Researcher: The binder covers a surface of elongation factor P made mostly of loops, where hydrophobic side chains lie among charged ones.

Target: MAALIEAISIKRKMFFEFEDTPFHCLDAEVSTPTARGGQTLVRLKMRNLITRAVFDKTFKAGDKFKEPDLVMVQASYLYSDGDGSHFMDQESYETLTLDGEMVGDALDFLVEGAIIQIQKFNGNPIGLQLPTHVELEVTYTEPGARGDTASGNVTKPAKLETGIEIRVPLFIKEGEKVKVSTETREFAGRA

Starting minibinder, 64 residues: EPFTAEELRQIVADPDFQERAAELFQMYLDLAKQAKSDQEALEARLYYLFLMQQLFERFRRKLQ

How do they meet?

Modeller: Every structure and binding outcome here is a model's prediction, with nothing measured. From the binder's second helix, Met27 meets target Phe187 and Ala188, and Leu31 meets Phe171 and Phe187. From the third, Glu40 and Glu43 lie against Phe171, while Leu46, Tyr47 and Phe50 extend the interface. Each round mutates the best design so far, the parent.

Researcher: What does Leu31Tyr do?

Modeller: Predicted affinity is far lower. Leucine fits against target Phe171 and Phe187, whereas the variant cannot be placed reliably. Tyrosine may be too bulky for that space. The parent stays.

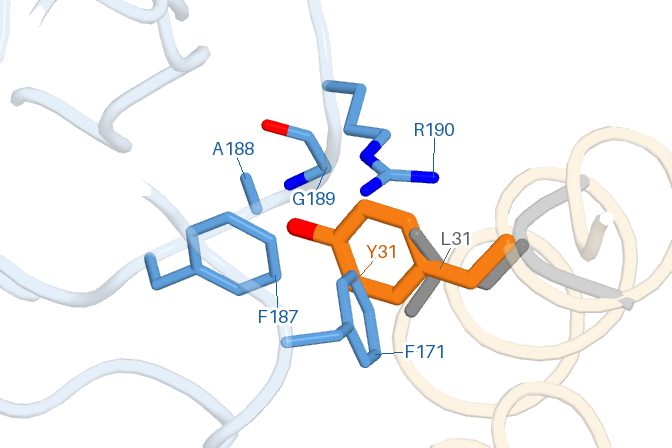
Leu31Tyr overlaid on the parent's pose, with the old side chain gray, the new one orange and target residues, including Phe171 and Phe187, blue. Only one of the repeated predictions is pictured each time, with dashes for its possible hydrogen bonds; a bond that most other predictions lack is treated as absent in the text.

Researcher: And Met27Tyr, Leu31Tyr and Tyr47Val together?

Modeller: They rank far worse and are dropped, with no dependable binding arrangement. All three original residues touch target Phe187, and Tyr47 also reaches Thr155 and Pro169. Leu31Tyr is damaging alone, so this says little about the other two.

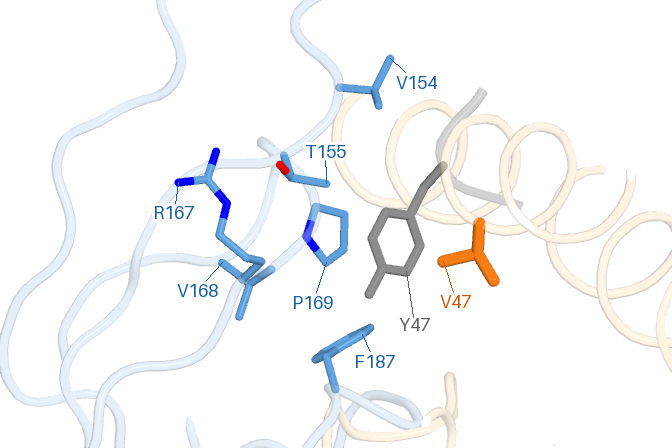
Tyr47Val on the parent's pose, near target Thr155, Pro169 and Phe187.

Researcher: What about Leu31Ala, Gln34Trp and Glu40Val?

Modeller: Computed binding goes down sharply, and the binder's placement becomes uncertain. Alanine offers the target's phenylalanines less surface, valine cannot keep Glu40's salt bridge to target Arg190, and tryptophan adds bulk where Gln34 only grazes that arginine. Any could contribute, and none is kept.

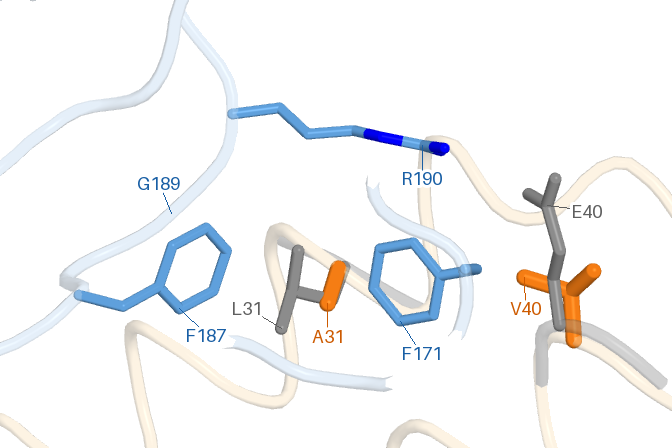
Glu40Val and Leu31Ala on the parent's pose, beside target Phe171, Phe187 and Arg190.

Researcher: How do Gln34Glu and Glu43Gln fare?

Modeller: Predicted binding is stronger, making this the parent. Binder residue 34 still only grazes Arg190, though its new negative charge may suit that neighbour. Gln43 keeps the contact with target Phe171 and the hydrogen bond to its backbone, and adds Leu170. Either mutation could be responsible.

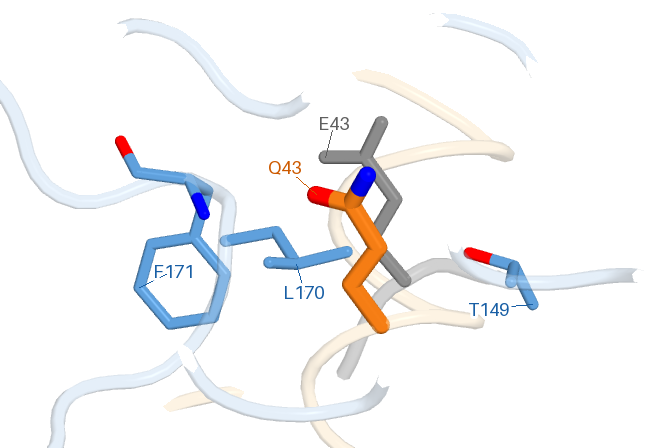
Glu43Gln with target Leu170 and Phe171.

Researcher: What happens with Phe50Leu, in the third helix?

Modeller: It ranks better and is carried forward. Phenylalanine touches target Val154 and Thr155; leucine keeps only Val154, while binder Leu42 gains contact with Thr149. The smaller side chain may let the helix settle more comfortably against these loops.

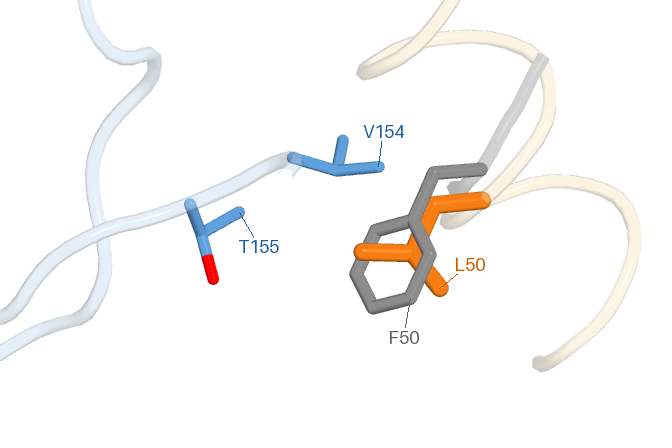
Phe50Leu with target Val154 and Thr155.

Researcher: And a round with Glu1Ser, Leu24Lys and Leu46Gln?

Modeller: Computed binding goes up, and all three enter the parent. Leu24, in the second helix, has no lasting target contact, but lysine forms a salt bridge with target Glu186. Residue 46 loosens its contact with Val154, its partner by now, and residue 1 stays clear of the target. The bridge is a plausible cause, though it is not isolated.

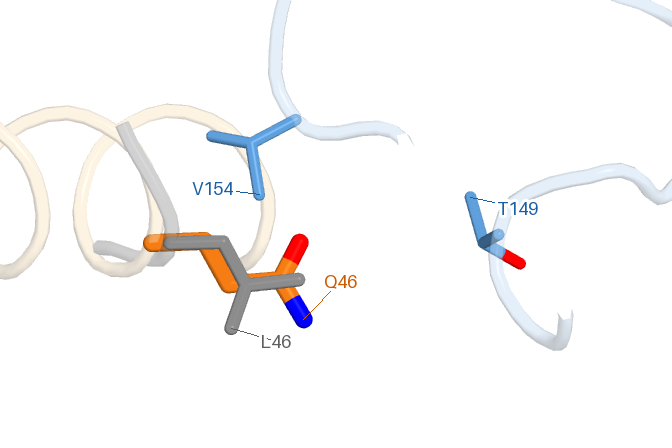
Leu46Gln with target Thr149 and Val154.

Researcher: What comes of Arg20Asn, Leu31Met and Ala44Leu?

Modeller: Predicted affinity is lower, so the parent stands. Asparagine loses Arg20's salt bridge from the second helix to target Glu183. Met31 keeps both phenylalanines and adds target Gly189, while Leu44 touches Phe171 as alanine does. Crowding near the rings is possible, but the effects cannot be separated.

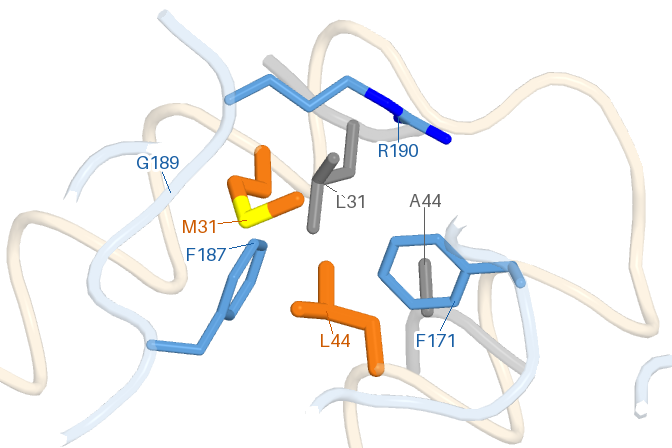
Leu31Met and Ala44Leu with target Phe171, Phe187 and Gly189.

Researcher: How about Leu31Phe, Ala44Ile and Tyr47Asp?

Modeller: That variant ranks far worse and is discarded, lacking a trustworthy pose. The parent's Tyr47 now also hydrogen bonds to the backbone of target Phe187. Aspartate would put a short, charged group into largely hydrophobic surroundings, while the other mutations add bulk beside Phe171.

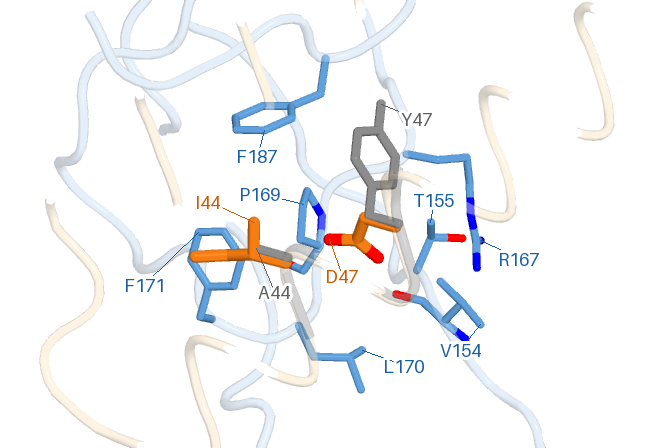
Tyr47Asp and Ala44Ile on the parent's pose, near target Pro169, Phe171 and Phe187.

Researcher: What do Gln54Tyr and Arg58Leu do, further along the third helix?

Modeller: Predicted binding is much weaker, and neither is kept. Gln54's faint contact with target Glu186 disappears, as do the salt bridges to Glu183 from both binder Arg58 and Arg20. This acidic patch seems to need a positive partner, although Tyr54 may share the blame.

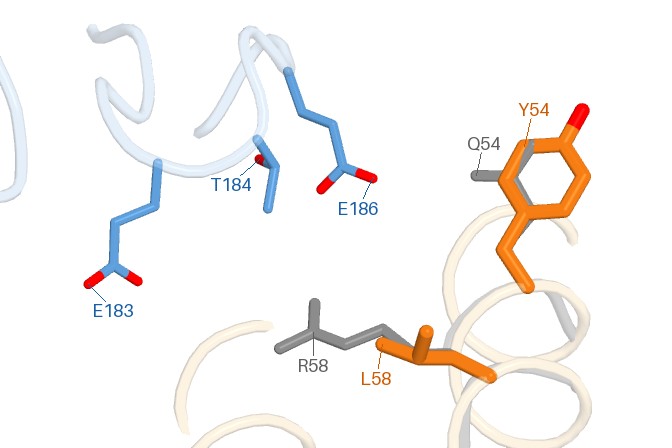
Arg58Leu and Gln54Tyr with target Glu183 and Glu186.

Researcher: And Ser1Glu with Arg20Ala?

Modeller: Computed binding is essentially unchanged, so the parent remains. Residue 1 has no stable contact either way. Alanine loses the bridge to target Glu183, but binder Arg58 gains one to Glu186 and Gln46 settles against Val154. Arg20 appears dispensable, perhaps because these compensate. That also points toward Leu31Met or Ala44Leu in the round with Arg20Asn.

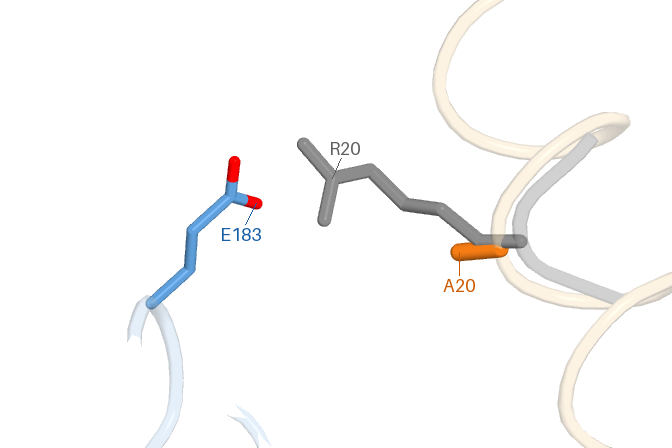
Arg20Ala with target Glu183.

Researcher: What about Gln39Asn, in the third helix?

Modeller: It ranks about the same and is not adopted. The shorter amide trades a glancing contact with target Thr149 for one with Arg146, suggesting a peripheral position.

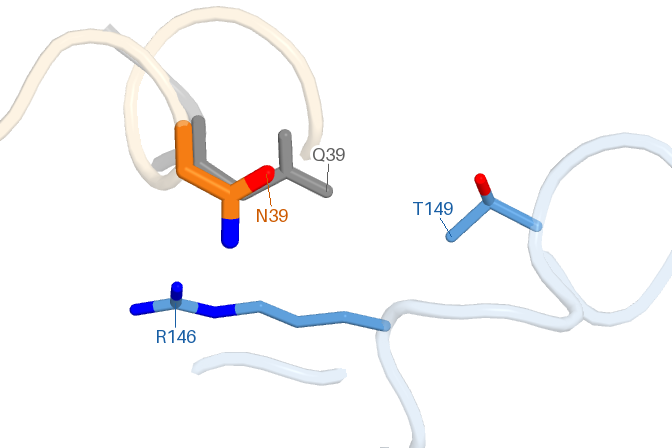
Gln39Asn with target Arg146 and Thr149.

Researcher: How does Tyr47Leu fare?

Modeller: Predicted affinity is far lower, so tyrosine stays. Leucine still touches target Pro169 and Phe187, but loses Thr155 and the hydrogen bond to the Phe187 backbone. Added contacts from binder Met27 to Phe187 and Gln46 to Val154 do not make up for it. Hydrophobicity alone seems insufficient here: the ring's reach and its hydroxyl probably matter.

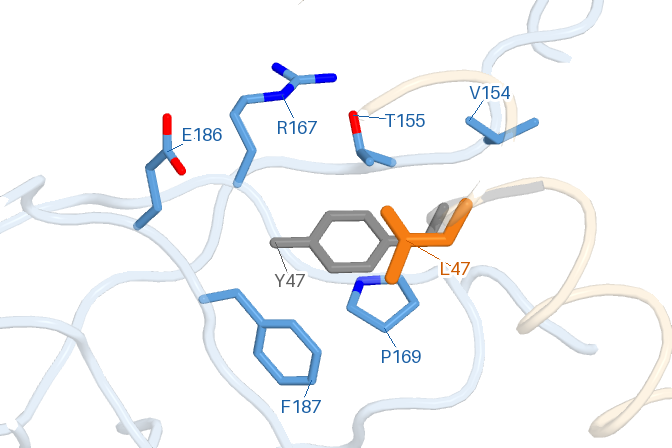
Tyr47Leu with target Thr155, Pro169 and Phe187.

Researcher: What follows from Met27Glu and Glu40Asp?

Modeller: Computed binding goes down steeply, leaving the parent in place. No reliable complex emerges. Glutamate would bring charge to where Met27 rests on target Ala188. Aspartate keeps Glu40's charge but may be too short to both cover Phe171 and pair with Arg190.

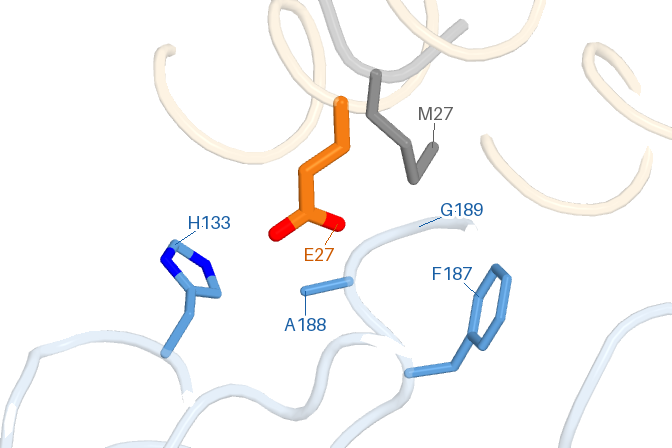
Met27Glu with target Phe187 and Ala188.

Researcher: And Glu40Arg, Gln46Phe and Tyr47Glu?

Modeller: These rank far worse and are set aside, with the pose unresolved. Arginine would face target Arg190 with a like charge, and glutamate removes the ring that lies against Pro169 and Phe187. Phenylalanine's effect, where Gln46 just brushes Val154, cannot be told apart.

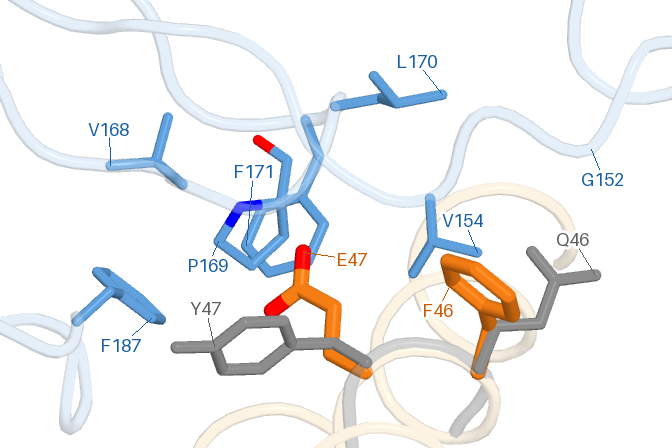
Tyr47Glu and Gln46Phe on the parent's pose, near target Val154, Pro169 and Phe187.

Researcher: What about Leu31Asn, Tyr47Glu and Gln53Asn?

Modeller: Predicted binding is far weaker, and the parent holds. The variant has no convincing placement. Gln53 makes no regular target contact, so the likelier cause is putting small polar or charged groups at both 31 and 47, which cover target Phe187.

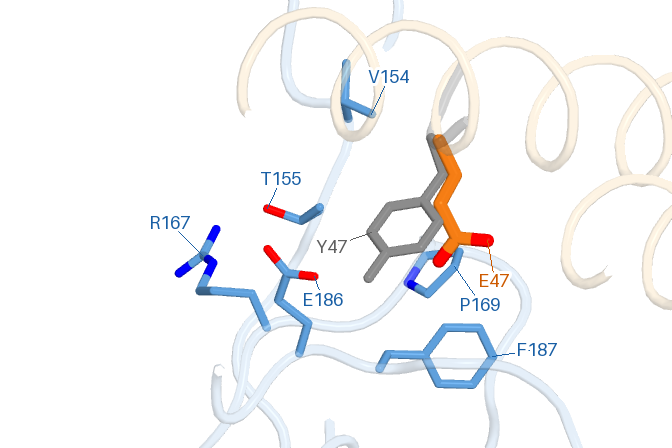
Tyr47Glu on the parent's pose, near target Thr155, Pro169 and Phe187.

Researcher: How do Glu40Met, Gln46Met and Leu51His do?

Modeller: The combination ranks far worse and is rejected. Methionine cannot form Glu40's bridge to target Arg190. In the parent, Gln46 only skims Val154, and Leu51 skims Glu186 and Phe187. With the variant's position uncertain, contacts cannot settle the cause.

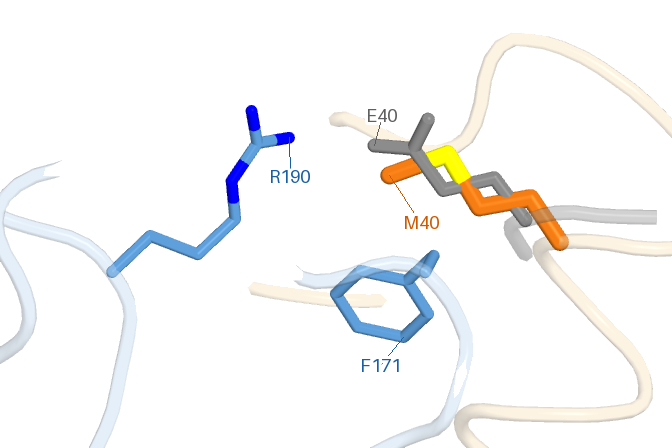
Glu40Met with target Phe171 and Arg190.

Researcher: Which design comes out best overall?

Modeller: The one carrying Glu1Ser, Leu24Lys, Gln34Glu, Glu43Gln, Leu46Gln and Phe50Leu. It ranks far better than the start, and its interface is predicted with confidence.

Final design: SPFTAEELRQIVADPDFQERAAEKFQMYLDLAKEAKSDQEALQARQYYLLLMQQLFERFRRKLQ

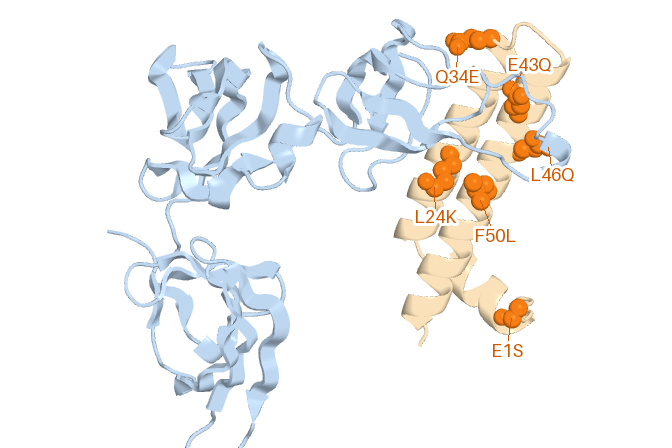
The final complex, with the target pale blue, the binder pale orange and side chains changed from the start as orange spheres.

Researcher: So what does this target want from a binder?

Modeller: The predictions favor a closely fitted hydrophobic centre over target Pro169, Phe171 and Phe187. Single mutations support tyrosine over leucine at binder position 47, where it reaches Thr155 and hydrogen bonds to the Phe187 backbone; leucine over tyrosine at 31; and leucine over phenylalanine at 50, against Val154. Binder Met27 covers Ala188, while small Ala44 and hydrogen-bonding Gln43 meet Phe171.

Around that centre they favor complementary charges: binder Glu40 for target Arg190, Lys24 for Glu186 and Arg58 for Glu183, with Arg20 apparently optional. That evidence is less direct, since it comes from combined mutations. Designs rank worse when they add bulk beside the two phenylalanines, put charge into the hydrophobic centre, or replace Glu40 or Arg58, so those are the changes to avoid.